# Side-chain swaps in an antibody Fv against a MerR regulator

The target was a DNA-binding transcriptional MerR regulator from Paenibacillaceae.

Target sequence: MHKDRDKPSFTISEVSEMTELSADTLRYYEKIGLLTSPQRGAGMQRMYTSEDIGRIRFLTYLKRTHMPLKKIQQYVNYYELHEEAQCFVLLDEHRQDIERQLKELEATHQLIQFKLAHFQEIKDGKSKESYE

Starting Fv, numbered sequentially along each chain: VH: QVQLVQSGAEVKKPGASVKVSCKGSGYKFKRHSLHWVRQAPGQRLEWIGEIIPVANKAYYNQKFKGRVTLTVDISASTAYMELSSLRSEDTAVYYCARENEGFGGADALDVWGQGTLVTVSS VL: DVVMTQSPLSLPVTPGEPASISCRSSQSLLGFFGFVYLNWYLQKPGQSPQLLIYGASIRASGVPDRFSGSGSGTDFTLKISRVEAEDVGVYYCMQNAHYPFTFGQGTKVEIK

Co-folded model of the target and the binder:
Amino acid sequence: MHKDRDKPSFTISEVSEMTELSADTLRYYEKIGLLTSPQRGAGMQRMYTSEDIGRIRFLTYLKRTHMPLKKIQQYVNYYELHEEAQCFVLLDEHRQDIERQLKELEATHQLIQFKLAHFQEIKDGKSKESYE
Amino acid sequence: QVQLVQSGAEVKKPGASVKVSCKGSGYKFKRHSLHWVRQAPGQRLEWIGEIIPVANKAYYNQKFKGRVTLTVDISASTAYMELSSLRSEDTAVYYCARENEGFGGADALDVWGQGTLVTVSS
Amino acid sequence: DVVMTQSPLSLPVTPGEPASISCRSSQSLLGFFGFVYLNWYLQKPGQSPQLLIYGASIRASGVPDRFSGSGSGTDFTLKISRVEAEDVGVYYCMQNAHYPFTFGQGTKVEIK
């Protein structure tokens, strides 16, 4: 890769602030193969590229939407081996999980809105509704 | 409300310098790269460079090499573009624009300032 | 530098009709995990540019679904399924895969 986005430019501390991941988490992701080992700069410090930051952010979105870490590892491995069909299966499964999560969140949000409106009516209306 | 507000229009003579400010509000200024783009009358948009506040690092279009300096004052949530040795062809509207938090590396300029007209005339 | 070439440069349209704008890059804009570093901006008369599409095909927040983007590698298309009067302006593609980032010439869309 000879793109300018592959130029090592960021320390682990800078990446930690940009991604809101601890340095320990970044080192752990490297250890388990989610991230390739970054190049080393002066004093053997880890130096990350802009492309590394983008990769970290993408994987963080998968994790925040509850893709299991082992599935994320499988996706990264399949992608690096050019196993496009396997990558598709993993992402399609996760798309379906995200769709289920969206339905659950919408339902919960509607329930909470109903409860909040009801509590406000109870407080304002003030007959002797009792909690039950 | 995410906003970028730029300093006012400037009229300069050839050989002078101009410094345009761009103040960000409504977001974590340090977390987003800030880009500068210009547009001469009737011409296409032209990328000048970007500055990454957390790293205090700037990347420049070589076309402007040696004439442009990008800086930030994080405590004031303000970025600056200074262009020196001005020429008549530098007459343009200068925009600052915020880079979004890329979606898996897809970086884009999602919020733009209102633009600053810089006129270079003898 | 990566050269971005738009076609057509001028596009008079009738409201309600579709429009299509082509953008070609001199180098591949493909990134990691298949992401594409191609964006579309609209600059309405007298305004700053606004983001329409990023990643070649992802609509920015608040952009109507009559706008769609497609393409891969070096050839990209922006489509407007039914042009409205508020869609007039200059459309730019932009690559952000390679420094310096570069824009196309622009396509001026206007009501005829």

Nothing was measured at the bench: all structures and effects on binding were computed predictions.

## 1. Heavy Glu101Ile

Heavy Glu101, in CDR-H3, only brushed target Arg57 and Tyr61. With isoleucine in its place, the mutant ranked worse than the starting sequence, which remained the parent.

Ile101 lay against target Arg57. Elsewhere, the salt bridge to target Glu17 passed from heavy Lys30 to heavy Arg31, and light Gly34 lost its backbone hydrogen bond to target Tyr79. In this background, the new packing apparently did not repay those shifts and the removal of an acid near an arginine.

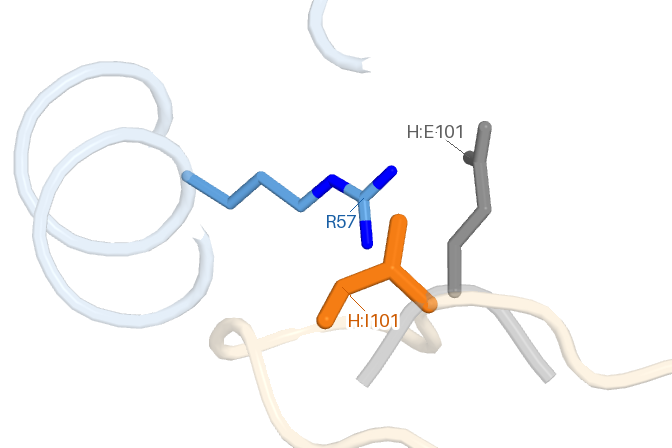
Heavy Glu101Ile beside target Arg57, with the old side chain in gray, the new one in orange and the target residue in blue. Only one of the repeated predictions is pictured each time, with dashes for its possible hydrogen bonds; the discussion ignores those that don't recur across predictions.

## 2. Light Phe35Lys

The ring of light Phe35, in CDR-L1, rested on target Phe58. Swapping it for lysine made predicted binding far weaker, and the swap was dropped.

The mutant could not be placed reliably on the target, so its contacts were unknown. Lysine probably removed useful aromatic packing and brought a charge to a nonpolar patch, where shedding water would be costly.

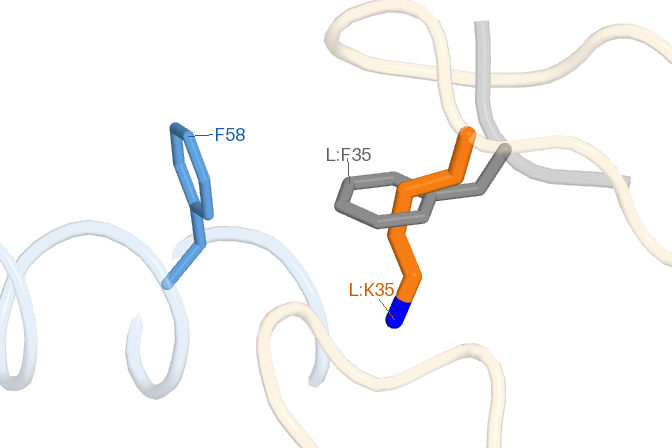
Light Phe35Lys, shown with target Phe58.

## 3. Heavy Gly102Met

Methionine replaced heavy Gly102, a CDR-H3 residue in marginal contact with target Arg57 and Tyr61. This mutant was predicted to bind more weakly and was set aside.

Met102 merely grazed target Tyr61. Heavy Glu101 gained packing and a salt bridge with target Arg57, but heavy Phe103 came off Tyr61. The added side chain may have rearranged the loop without finding a surface of its own to cover.

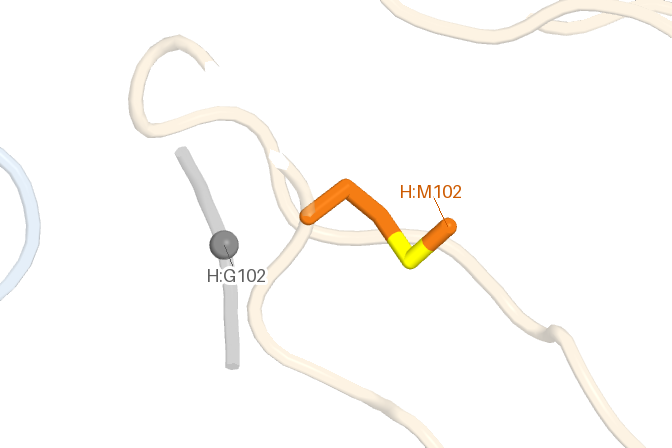
Heavy Gly102Met, with no target residue near enough to draw.

## 4. Heavy Ala55Ile

In CDR-H2, the methyl group of heavy Ala55 sat against target Phe10 and Glu14. The isoleucine mutant ranked better and became the parent sequence.

Ile55 kept both neighbors and also reached target Met18. Around it, heavy Lys57 settled against target Glu14, heavy Tyr59 met target Phe10, and heavy Arg31 hydrogen-bonded to the backbone of Met18. Heavy Lys30 lost its salt bridge to target Glu17, and light Phe33 its backbone hydrogen bond to target Tyr79. Fuller coverage of the hydrophobic Phe10 and Met18 surface likely outweighed those losses.

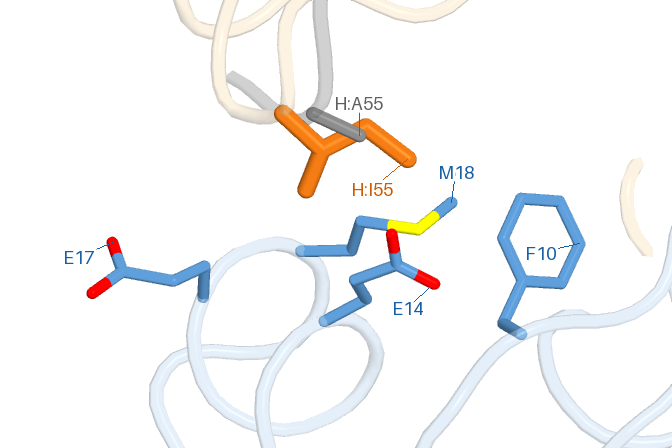
Heavy Ala55Ile among target Phe10, Glu14, Glu17 and Met18, with the old binder laid onto the new pose.

## 5. Heavy Glu101Ile

In the parent sequence carrying heavy Ile55, the backbone of heavy Glu101 hydrogen-bonded to target Tyr61. Isoleucine here left predicted binding about the same and was not kept.

Ile101 again leaned on target Arg57, and light Phe33 recovered its backbone bond to target Tyr79. However, heavy Phe103 left target Phe58 and Tyr61, and light Phe32 also left Phe58. Gains and losses seemed to cancel, so a swap that had hurt in one background was tolerated in another.

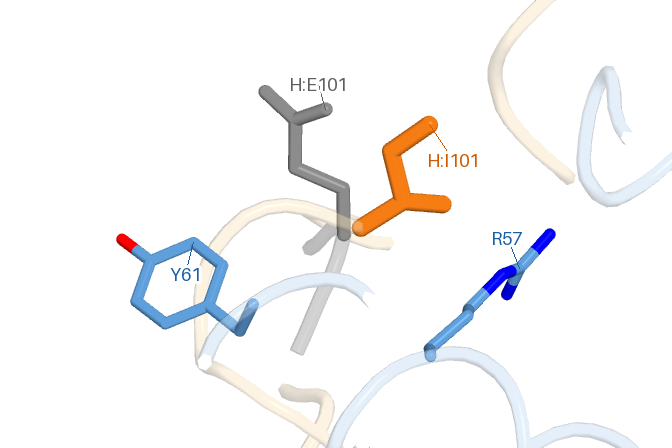
Heavy Glu101Ile, shown with target Arg57 and Tyr61.

## 6. Heavy Gly104Asp

Heavy Gly104, in CDR-H3, made only glancing contact with target Gly54. Predicted binding was weaker with aspartate, so glycine stayed.

Asp104 found no lasting partner. Light Phe33 regained its backbone bond to target Tyr79, while light Phe32 slipped off target Phe58. One plausible cost was an unpaired negative charge close to the interface.

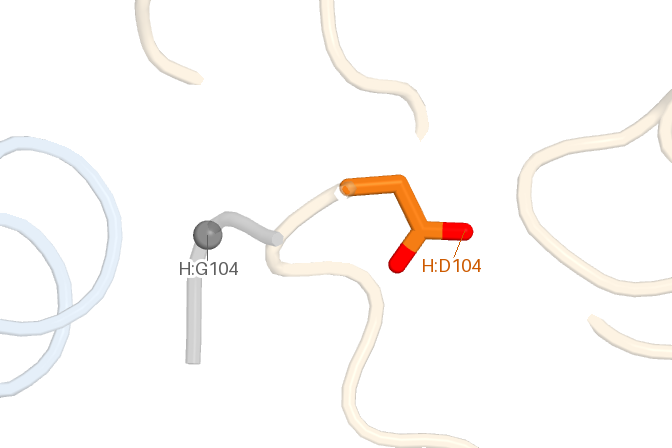
Heavy Gly104Asp, with the old binder laid onto the new pose and no target residue close enough to show.

## 7. Heavy Gly104Tyr

The same heavy glycine, at the fringe of target Gly54, was swapped for tyrosine. The mutant ranked about level with the parent sequence, which was retained.

Tyr104 also made no persistent target contact, and heavy Glu101 lost its backbone bond to target Tyr61. Because a large neutral ring was tolerated, the aspartate penalty more likely came from charge than from size or the loss of glycine's flexibility.

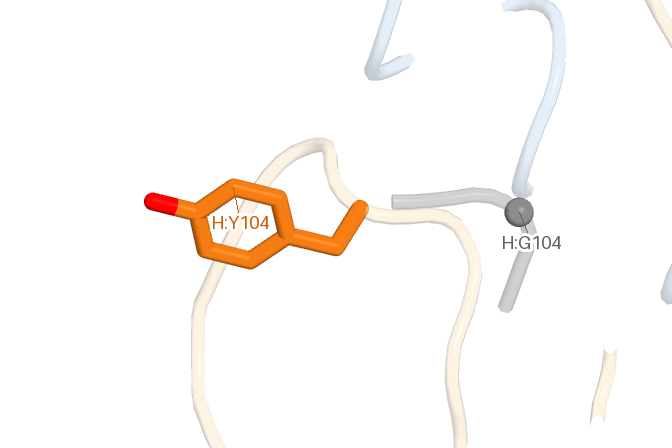
Heavy Gly104Tyr, with the old binder superposed on the new pose and no target residue within drawing range.

## 8. Heavy Ile55Tyr

Tyrosine next replaced heavy Ile55, which was nestled against target Phe10, Glu14 and Met18. The mutant ranked far worse, and isoleucine was kept.

No trustworthy model of this complex emerged. Taken together, alanine, isoleucine and tyrosine suggested a space of limited size: alanine underfilled it, isoleucine suited it, and a long, rigid ring with a polar tip probably could not fit.

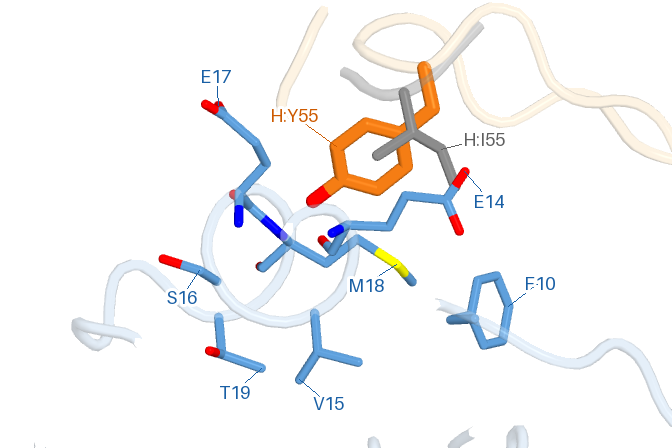
Heavy Ile55Tyr laid onto the earlier design's pose, with target residues including Phe10, Glu14, Glu17 and Met18.

## 9. Light Ala97Lys

Light Ala97, in CDR-L3, had no consistent contact with the target. With lysine there, the Fv was predicted to bind more tightly, and this swap joined heavy Ile55 in the parent sequence.

Lys97 formed a salt bridge with target Glu51. CDR-H3 adjusted too: the backbone bond to target Tyr61 moved from heavy Glu101 to Gly102, and heavy Phe103 left target Phe58 and Tyr61. The likeliest source of the gain was a long, positive side chain reaching an acid that alanine could not.

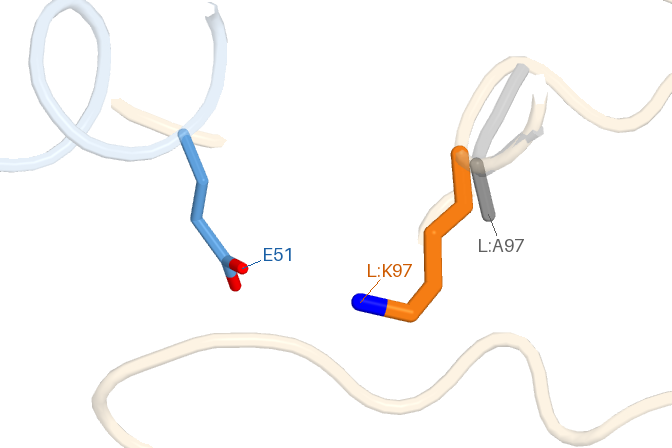
Light Ala97Lys, shown with target Glu51.

## 10. Light Gly31Ala

Light Gly31, in CDR-L1, skimmed target Glu51 and Tyr79. Swapping it for alanine made no clear difference to the ranking, and the parent sequence stood.

Ala31 had only faint contact with target Glu51. At target Tyr61, packing by heavy Phe103 returned as the backbone bond from heavy Gly102 disappeared. The extra methyl group apparently fitted but covered too little surface to matter.

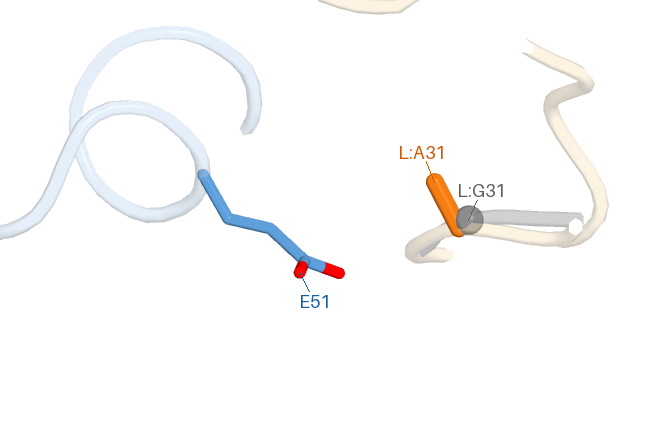
Light Gly31Ala beside target Glu51.

## 11. Heavy Ser33Pro

Proline replaced heavy Ser33, a CDR-H1 residue without a regular partner on the target. Predicted binding was essentially unchanged, and serine stayed.

Pro33 did not engage the target either. Heavy Phe103 gained packing against target Arg57, Phe58 and Tyr61, while heavy Gly102 lost its bond to Tyr61. The loop seemed to accept proline's restricted backbone, but the added contacts elsewhere brought no evident benefit.

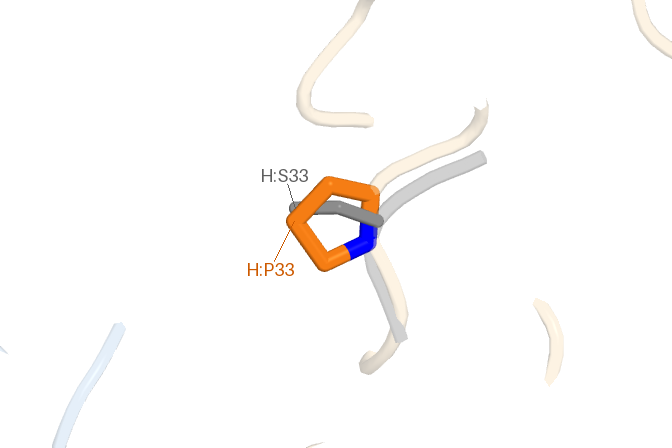
Heavy Ser33Pro, with no target residue near enough to appear.

## 12. Heavy Glu101Ile

With heavy Ile55 and light Lys97 both present, heavy Glu101 was only loosely in touch with target Arg57 and Tyr61. The isoleucine mutant ranked on a par with the parent sequence and was not carried forward.

Ile101 rested on target Arg57 and took over the backbone bond to target Tyr61 from heavy Gly102, while heavy Phe103 returned to Tyr61. Across all three backgrounds, nonpolar contact with Arg57 appeared to be at best an even trade for glutamate.

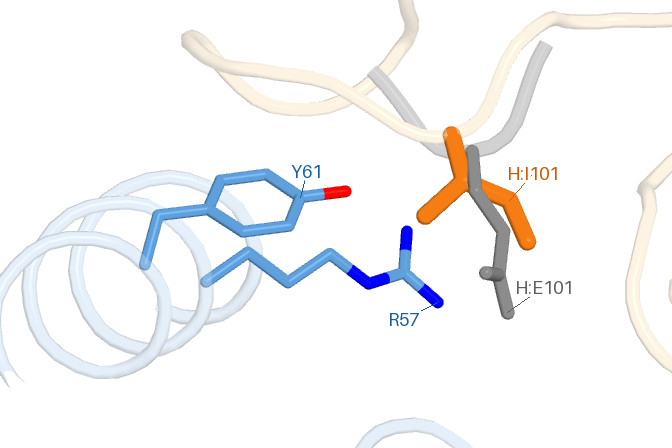
Heavy Glu101Ile next to target Arg57 and Tyr61.

## 13. Light Gly34Asn

The backbone of light Gly34, in CDR-L1, hydrogen-bonded to target Tyr79. An asparagine mutant was predicted to bind about as tightly as the parent sequence, so glycine remained.

Asn34 kept only a slight touch on target Tyr79, and heavy Gly102 lost its bond to target Tyr61. Losing both at little cost suggested that neither backbone bond contributed much.

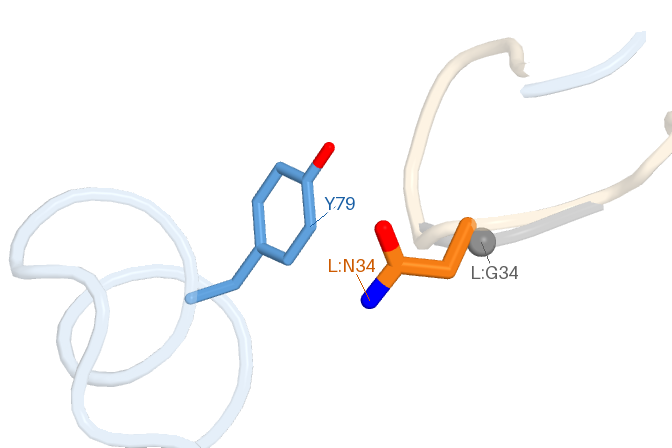
Light Gly34Asn, shown with target Tyr79.

## 14. Heavy Arg31Lys

Heavy Arg31, in CDR-H1, lay against target Glu20 in a salt bridge and hydrogen-bonded to the backbones of target Glu17 and Met18. It also sat near the like charge of target Arg57. Lysine left the ranking about where it was and was not adopted.

Lys31 retained only the salt bridge. The backbone bond to target Tyr61 shifted from heavy Gly102 to Glu101, and heavy Phe103 regained its packing there. Charge pairing with Glu20 may have been what mattered, or reduced repulsion from Arg57 may have offset the lost bonds.

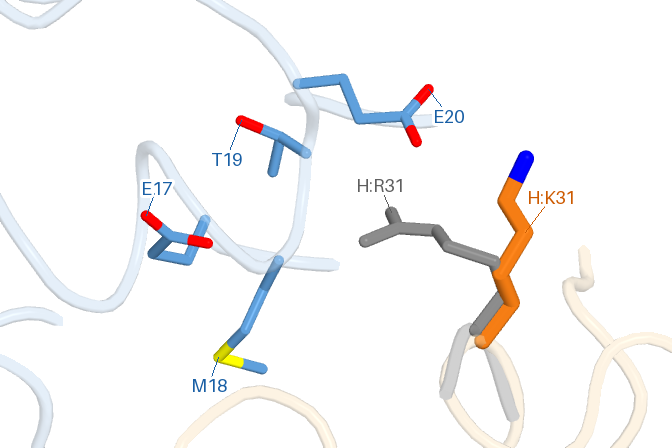
Heavy Arg31Lys with target Glu17, Met18, Thr19 and Glu20.

## The resulting Fv

The best design carried heavy Ala55Ile/light Ala97Lys. It ranked far better than the starting Fv, and its interface was predicted with moderate confidence.

Final sequence: VH: QVQLVQSGAEVKKPGASVKVSCKGSGYKFKRHSLHWVRQAPGQRLEWIGEIIPVINKAYYNQKFKGRVTLTVDISASTAYMELSSLRSEDTAVYYCARENEGFGGADALDVWGQGTLVTVSS VL: DVVMTQSPLSLPVTPGEPASISCRSSQSLLGFFGFVYLNWYLQKPGQSPQLLIYGASIRASGVPDRFSGSGSGTDFTLKISRVEAEDVGVYYCMQNKHYPFTFGQGTKVEIK

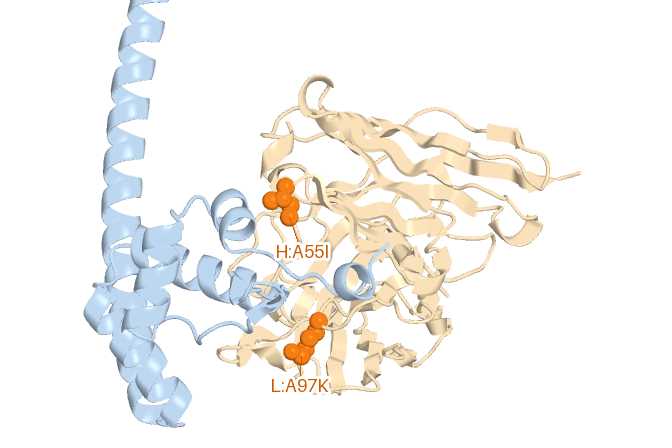
The whole final complex, with the target in pale blue, the binder in pale orange and the side chains that differ from the start as orange spheres.

## What this target wants from a binder

The predictions favored hydrophobic cover on two patches. Heavy Ile52, Val54, Ile55 and Tyr59 covered the area around target Phe10 and Met18, where position 55 did best with a medium-sized, branched aliphatic side chain. Light Phe32, Phe33 and Phe35 covered the area around target Gly54, Arg55, Phe58, Tyr75 and Tyr79. Of these rings only Phe35 was swapped, and it was strongly preferred to lysine.

They also favored positive side chains facing the target's acids: lysine at light 97 for Glu51, and either arginine or lysine at heavy 31 for Glu20. Heavy Lys57 and framework Lys65 paired with target Glu14 and Asp6 in the final model, though neither was varied.

The predictions argued most strongly against a bulky ring at heavy 55 and a positive charge at light 35, and also against methionine at heavy 102 and an acid at heavy 104. None of the CDR-H3 swaps strengthened predicted binding. The gains came from fitting a side chain to a hydrophobic patch and from extending a charge to an acid within reach.